# Reshaping a minibinder for enterobactin synthase component D

The target is enterobactin synthase component D from Gammaproteobacteria: MLTDIIPEGVLWKVAEDWMWNTPVCDAEEALVTKAVDKRKREFRAGRHCAHALFDEAGISCSALLKGKQREPNWPDGWVGSISHSNGLCVVAIAPKAAYLSIGLDVEQATPLGEDIINLICSPAEQDQITRLQLTAGQKLASIPLSKVIFSAKESVHKTYFPLNYHTLDFLDARIDLLHDHFRFEATITKPEPNPRHPLQRLHGRFCMKESFVATFIALDAATAGTENQ

The starting binder has 90 residues: MKIELKDRKLKISLENEEEKEKVLKALARAYYEYEYGNSNPSDELIEDFVENPEEYLGKEAIIDKKKIEIDLPDGEVVFYELPELLFKYL

Co-folded model of the target and the binder:
């Protein structure tokens, strides 16, 4: 399903139907005691998927808990990302030795509304969408590029936050789509002062499958300390 | 009225109580459509939301005379698509 955007060395799983409605362990269930039913189901799907991946990787982790900003506390030596959208949940994990951080996002394949697009996409990014729709032909004809840019910015956040513990706003990054290979570059244009891990540029891939778009960023551990300084 | 996406929050600046009520009613409709697939909630359901918005939007939401601020979901909050649905019902 997401093989086109997720590199080798990353384990990933789509939640199975039973995972949405089956309680997880007591420590994990305590995190969502007061949540509405939809959020409980999404949480359970993500945690069951994560535990399946832990079993596959031989990782001993009885409960995947949260940090202060609701980020999952991935097991030592591992990075991960969880994303869910309208009946789809995907989890990815990777060894920290291979990838310093990863970001995964899945979204419904519908363009952003005209009222919301200005809050998420810069004028330059909107001009890019128009140019690509005119020049890229059938490769991009049915892909909602505004949603791809939104999803890419969500993947940027998921990649950036665990390294810097700082939230980038949607307009603090610029997404350039490289449609020939279904890739994108994200440029961090407004980082915080003195970031813990300075990053100027991230690279990702996007795809459309069935009714979903997905984006993925993998920050290679070998290049993270030198390429973006 | 001014609507922003900033600091992973939906931020709505309000000029008066009429705008606040209008926004809360729109949020109620967005909530029921998103959570339950109910695009036509009863007046009673809408009024319960408007009178008790923190029970639906979470204790971290800021709701006062001048503003409404709601955490955007990061996989954990019900209203991830909230801004699009809010505009639909405003």
């Amino acid at each position: 399903m997401l093989t086109d955007i997720i590199p080798e060395g990353v384990l990933w799983k789509v939640a199975e139907d039973w995972m949405w409605n089956t309680p997880v362990c007591d420590a994990e269930e305590a995190l969502v005691t007061k949540a509405v039913d939809k959020r409980k189901r999404e949480f359970r799907a993500g945690r069951h998927c994560a535990h399946a991946l832990f079993d596959e990787a031989g990782i001993s982790c009885s409960a995947l808990l949260k940090g202060k900003q609701r980020e999952p506390n991935w097991p030592d030596g591992w990075v991960g990302s969880i994303s869910h959208s309208n009946g789809l949940c995907v989890v990815a994990i990777a060894p920290k030795a291979a990838y310093l951080s990863i970001g995964l996002d899945v979204e419904q394949a519908t363009p952003l509304g005209e009222d919301i697009i200005n809050l998420i996409c810069s004028p330059a990014e909107q001009d890019q969408i128009t140019r690509l729709q005119l020049t890229a032909g059938q490769k991009l004809a049915s892909i909602p590029l505004s949603k791809v840019i939104f999803s890419a910015k969500e993947s940027v956040h998921k990649t950036y936050f665990p390294l810097n513990y700082h939230t980038l706003d949607f307009l603090d990054a610029r997404i350039d789509l490289l449609h020939d290979h279904f890739r994108f570059e994200a440029t961090i244009t407004k980082p915080e002062p003195n970031p813990r891990h300075p990053l100027q540029r991230l690279h990702g891939r996007f795809c459309m499958k069935e009714s979903f778009v997905a984006t993925f960023i993998a920050l290679d551990a070998a290049t993270a300390g030198t390429e973006n300084q | 009225m001014k609507i922003e996406l900033k600091d992973r929050k939906l931020k709505i600046s309000l000029e008066n109580e009429e705008e606040k009520e209008k926004v809360l009613k729109a949020l109620a409709r967005a909530y029921y459509e998103y959570e339950y697939g109910n695009s036509n909630p009863s007046d009673e359901l809408i009024e319960d939301f408007v009178e008790n918005p923190e029970e639906y939007l979470g204790k971290e939401a800021i709701i006062d005379k001048k503003k409404i601020e709601i955490d955007l979901p990061d996989g954990e909050v019900v209203f991830y698509e909230l801004p699009e649905l809010l505009f639909k019902y405003l």

The target's site includes a hydrophobic patch (Ile116, Leu119, Ile120, Phe150, Phe170), acidic residues (Glu107, Glu154, Asp169) and basic ones (Lys38, Arg39, Lys66, Arg70). All structures and outcomes here are computed, with nothing measured in a lab. Each step makes one or more swaps in the running best binder.

## Step 1

Binder Asp71, on strand 4, forms a salt bridge with target Arg70, while the binder's loop residue Val78 has no stable partner. Is Asp71 to Phe with Val78 to Asn a predicted improvement or regression?

Prediction: An improvement, and both swaps carry forward. Phe71 only grazes target Gln69, while Asn78 hydrogen-bonds to target Glu107. An amide suits that carboxylate, though neither swap is tested alone.

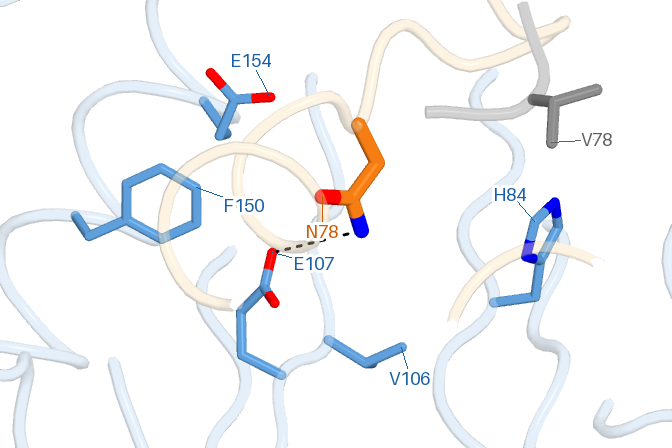
Val78 to Asn near target His84 and Glu107, with the old binder overlaid on the new pose (old side chain gray, new orange, target residues blue). Each close-up shows one of several predicted models, with close polar atoms joined by dashes; the discussion ignores those that don't recur across predictions.

## Step 2

From a loop, binder Arg8 pairs with target Glu154 and rests against His157 and Thr167. Is Arg8 to Leu expected to be affinity-enhancing, affinity-reducing or neutral?

Prediction: Strongly affinity-reducing, so Arg8 stays. Leucine still meets target His157 and Thr167 but cannot form the salt bridge, a likely cause of the drop.

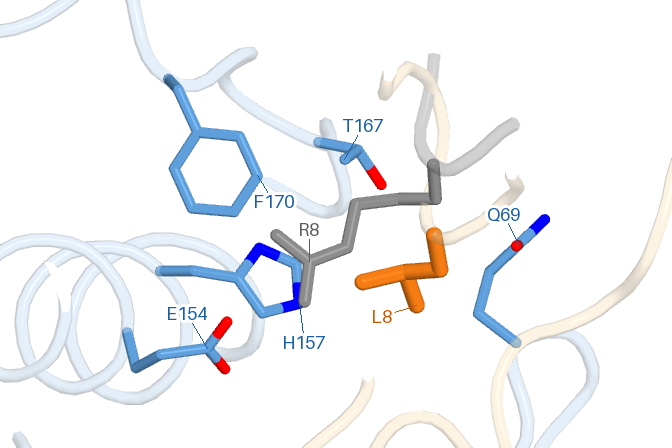
Arg8 to Leu near target Glu154, His157 and Thr167.

## Step 3

Arg8 to Lys changes the same partner of target Glu154. What happens to modelled binding?

Prediction: It decreases sharply, and the swap is dropped. Lysine keeps the salt bridge and touches target His157, but loses Thr167. Charge alone seems insufficient, and arginine's reach and broad guanidinium group may both matter.

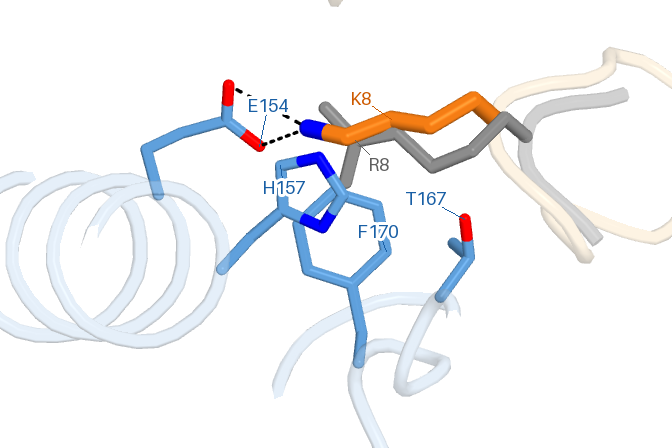
Arg8 to Lys near target Glu154, His157 and Thr167.

## Step 4

Binder Arg8 pairs with target Glu154, Asp74 brushes target Lys66 and Arg70, and Tyr80, on helix 4, lies against target Phe150. Do Arg8 to Leu, Asp74 to Glu and Tyr80 to Leu make the modelled binder stickier?

Prediction: No, less sticky, and the set is discarded. Leu8 again lacks the salt bridge, Glu74 grazes target Arg70, and Leu80 meets target Ile120 and Phe150. The setback is smaller than in step 2, so another swap may partly compensate.

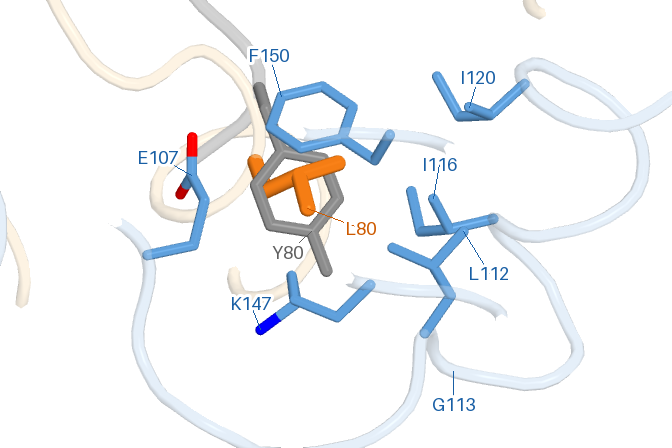
Tyr80 to Leu near target Ile120 and Phe150.

## Step 5

Binder Leu5, on strand 1, nestles against target Leu119, Ile120 and Phe170. Arg8 pairs with target Glu154, and Tyr36 touches target Val36. True or false: Leu5 to Ala, Arg8 to Met and Tyr36 to Trp lower predicted binding.

Prediction: True, by a wide margin, so none is kept. No reliable bound arrangement emerges, leaving no contacts to interpret.

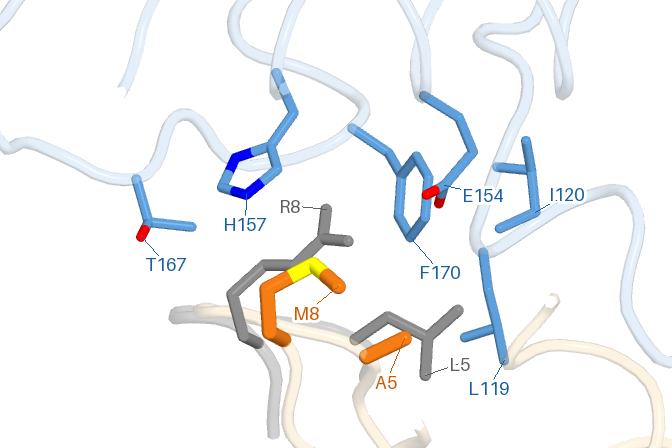
Arg8 to Met and Leu5 to Ala, with target Leu119, Glu154 and Phe170.

## Step 6

Binder Tyr80 still lies against target Phe150. Is Tyr80 to Leu alone a predicted improvement or regression?

Prediction: An improvement, giving a new running best. Leu80 contacts target Ile116, Lys147 and Phe150, and binder Phe79 now reaches Phe150 too. A compact, nonpolar side chain probably fits this patch better than a phenol ring, a benefit masked in step 4.

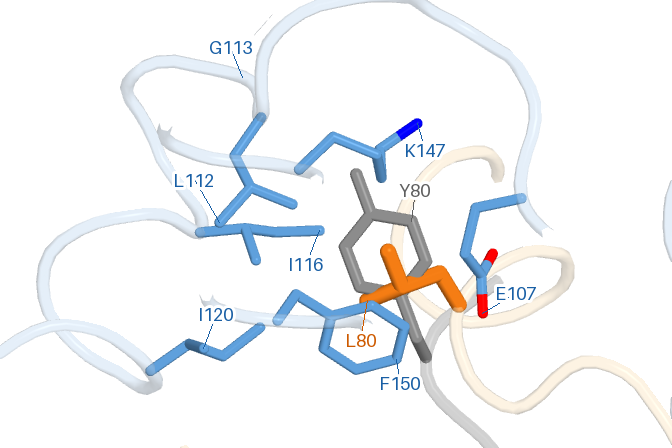
Tyr80 to Leu near target Ile116, Lys147 and Phe150.

## Step 7

Binder Tyr34 and Val77 skim target Lys38 and Arg39, respectively. Binder Glu76 pairs with target Arg47, touches Ile82 and makes a backbone hydrogen bond to His84. Classify Tyr34 to Ile, Glu76 to His and Val77 to His by their joint effect on predicted affinity.

Prediction: Neutral, so the running best stands. Ile34 makes a backbone hydrogen bond to target Lys38, while both histidines make only glancing contacts. Gains and losses may cancel.

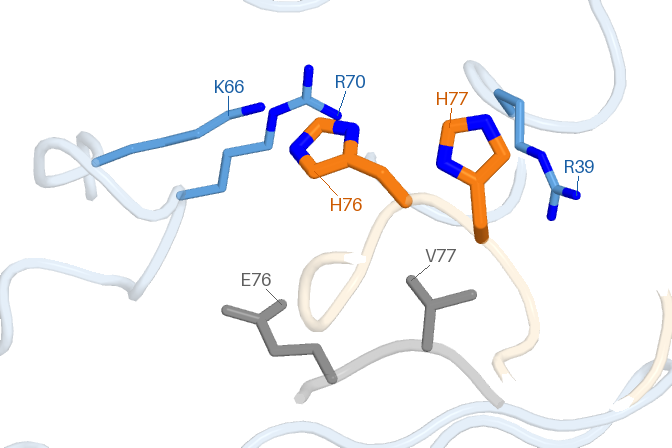
Glu76 to His and Val77 to His near target Arg39, Lys66 and Arg70, with the old binder overlaid on the new pose.

## Step 8

Binder Lys6 touches target Asp169, and Phe87, on helix 4, covers target Asp115, Ile116 and Leu119. What happens to computed binding with Lys6 to Thr and Phe87 to His?

Prediction: It falls steeply, and neither is kept. Thr6 retains its contact, but His87 loses target Leu119. The smaller, more polar ring is a plausible cause, though the swaps are not separated.

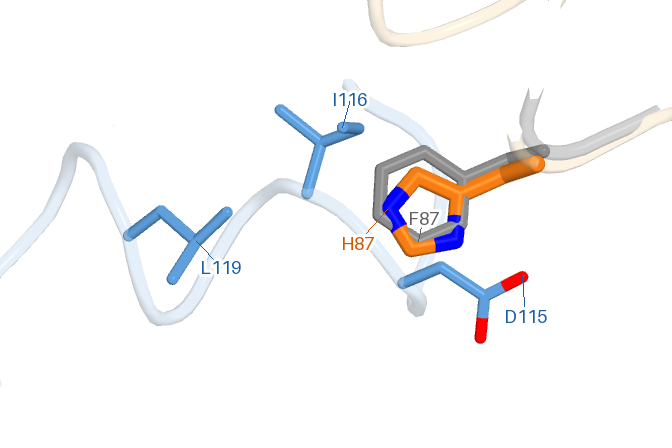
Phe87 to His near target Asp115, Ile116 and Leu119.

## Step 9

Binder Leu80 and Phe87 both lean on the hydrophobic patch, sharing target Ile116. Are Leu80 to Gln and Phe87 to Trp expected to make the binder stickier?

Prediction: No, far less sticky, so both are dropped. Gln80 keeps only target Phe150, and Trp87 keeps target Asp115 and Leu119. Neither reaches Ile116, suggesting that added polarity, added bulk or both disturb the fit.

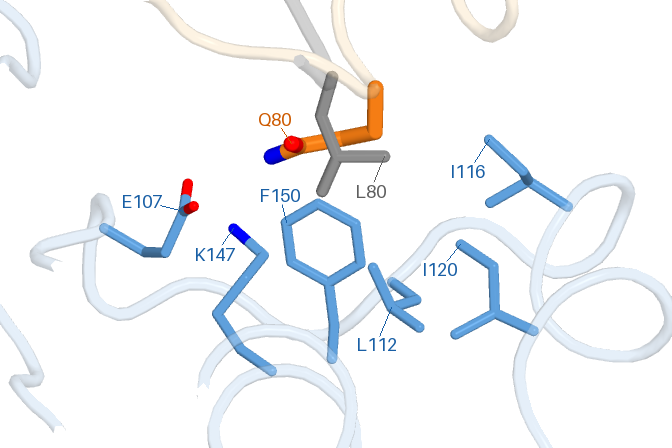
Leu80 to Gln near target Ile116, Lys147 and Phe150.

## Step 10

Binder Arg8 pairs with target Glu154, and Glu84, on helix 4, touches target Ile116. True or false: Arg8 to Tyr with Glu84 to Ile lowers predicted binding.

Prediction: True, greatly, and the running best stands. The binder's placement is too uncertain to assign contacts. Losing arginine could suffice, judging from steps 2 and 3.

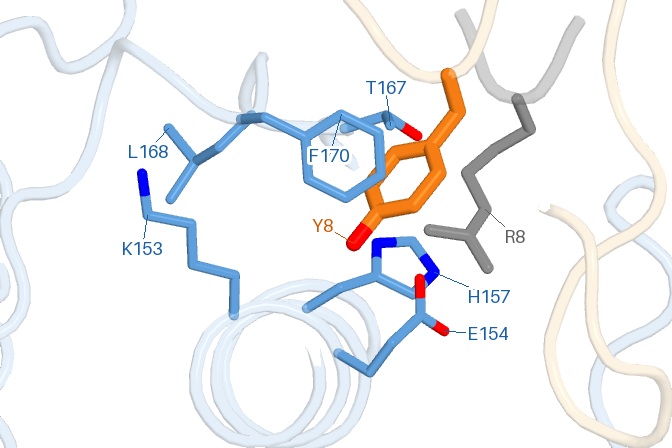
Arg8 to Tyr, with target Glu154, His157 and Thr167.

## Step 11

Binder Phe87 covers target Asp115, Ile116 and Leu119. Is Phe87 to Lys a predicted improvement or regression?

Prediction: A large regression, so Phe87 stays. Lys87 touches target Asp115 and Ile116 but loses Leu119, and binder Leu80 loses contacts too. Despite the nearby acid, this spot appears to prefer hydrophobic cover to positive charge.

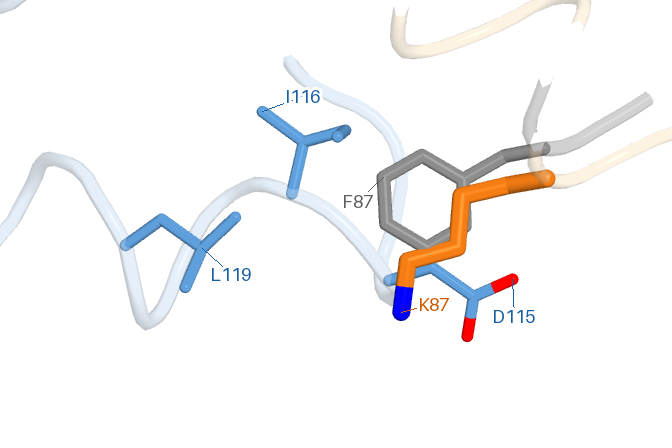
Phe87 to Lys near target Asp115, Ile116 and Leu119.

## Step 12

On binder helix 1, Tyr31 grazes target Val36 and Glu35 rests against it. The binder's loop residue Glu60 pairs with target Arg70. Classify Tyr31 to Phe, Glu35 to Tyr and Glu60 to Asp by their joint effect on predicted affinity.

Prediction: Affinity-enhancing, and all three carry forward. Phe31 has no lasting contact, Tyr35 lies against target Val36 and Lys38, and Asp60 preserves the salt bridge. Binder Tyr34 gains a hydrogen bond to Lys38. Closer engagement of that lysine may help, but no single swap can be credited.

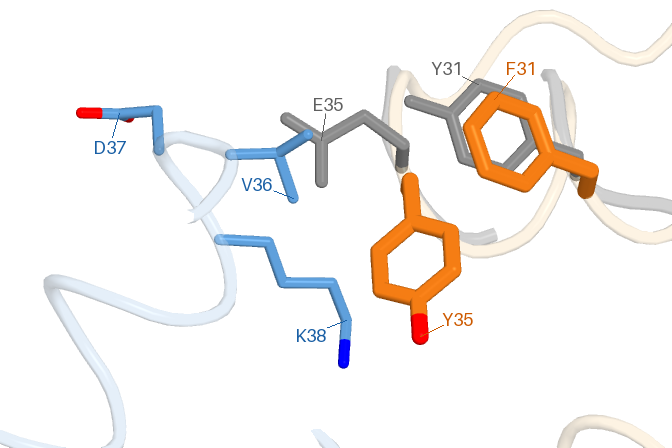
Glu35 to Tyr and Tyr31 to Phe near target Val36 and Lys38.

## Step 13

Binder Asn78 hydrogen-bonds to target Glu107 and the His84 backbone, while Leu80 contacts target Leu112, Ile116, Lys147 and Phe150. What happens to modelled binding with Asn78 to Leu and Leu80 to Phe?

Prediction: It decreases, and both are discarded. Leu78 loses both hydrogen bonds, and Phe80 retains only target Leu112 and Phe150. Either the missing amide or the rigid ring could be responsible.

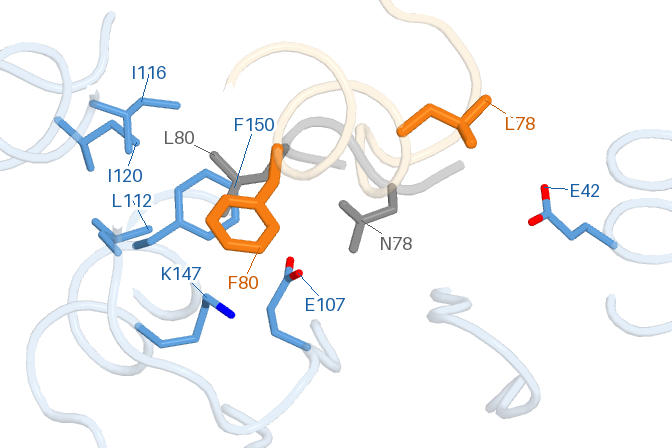
Leu80 to Phe and Asn78 to Leu near target Glu107, Leu112 and Phe150.

## Step 14

Binder Lys6 touches target Asp169, and Tyr34 lies along target Lys38 and hydrogen-bonds to it. Do Lys6 to Met and Tyr34 to Phe make the modelled binder stickier?

Prediction: No, less sticky, so neither stays. Met6 keeps its contact, while Phe34, lacking the hydroxyl, only skims target Lys38. That lost hydrogen bond may contribute, as may removing a positive charge beside target Asp169.

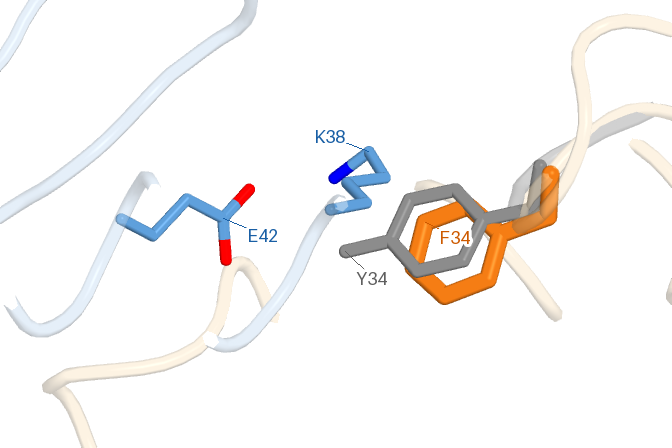
Tyr34 to Phe near target Lys38 and Glu42.

## Step 15

Binder Tyr34 hydrogen-bonds to target Lys38, Tyr35 rests on target Val36 and Lys38, and Asp74 hydrogen-bonds to target His157. True or false: Tyr34 to Trp, Tyr35 to Glu and Asp74 to Ala lower predicted binding.

Prediction: False; it improves, and all three are kept. Trp34 makes a backbone hydrogen bond to target Lys38 and lies against Arg39, which forms a salt bridge with the restored binder Glu35. Ala74 makes only faint contacts. A ring and a carboxylate both suit arginine, which may explain the joint gain.

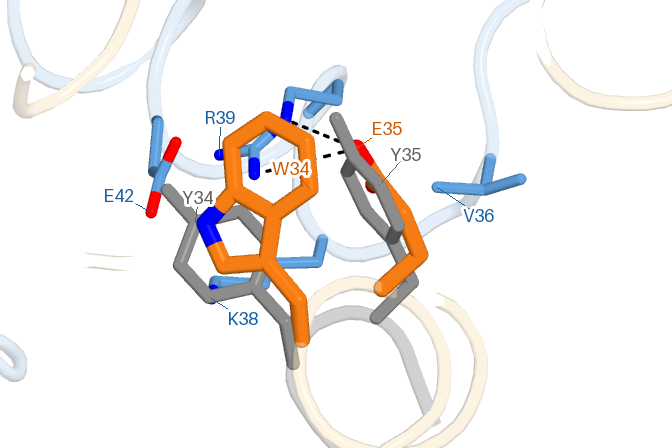
Tyr35 to Glu and Tyr34 to Trp near target Val36, Lys38 and Arg39.

## What this target wants

The best design overall comes from step 15: MKIELKDRKLKISLENEEEKEKVLKALARAFYEWEYGNSNPSDELIEDFVENPEEYLGKDAIIDKKKIEIFLPAGEVNFLELPELLFKYL

It carries Tyr31 to Phe, Tyr34 to Trp, Glu60 to Asp, Asp71 to Phe, Asp74 to Ala, Val78 to Asn and Tyr80 to Leu. Its interface is confidently modelled, and its predicted binding is far better than the starting design's.

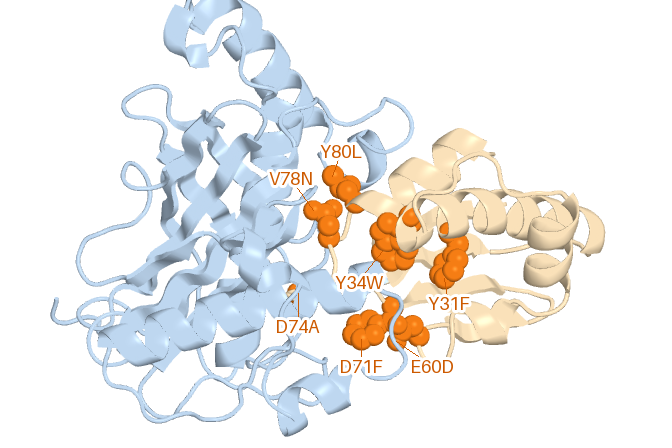
The final complex, with the target pale blue, the binder pale orange and side chains that differ from the start as orange spheres.

The predictions favor arginine at binder position 8, facing target Glu154, and well-fitted hydrophobic side chains on helix 4: Leu80 against target Phe150, and Phe87 against target Ile116 and Leu119. Single swaps support these three choices.

With less direct support, they favor binder Leu5 on the hydrophobic patch, the Asn78 amide beside target Glu107, and Trp34 and Glu35 around target Arg39. Binder Asp60, Glu76 and Glu81 supply acids for the site's other basic residues.

They argue against replacing binder Arg8, even with lysine, and against lysine at 87. Combined swaps also cast doubt on histidine or tryptophan at 87, glutamine or phenylalanine at 80, and leucine at 78.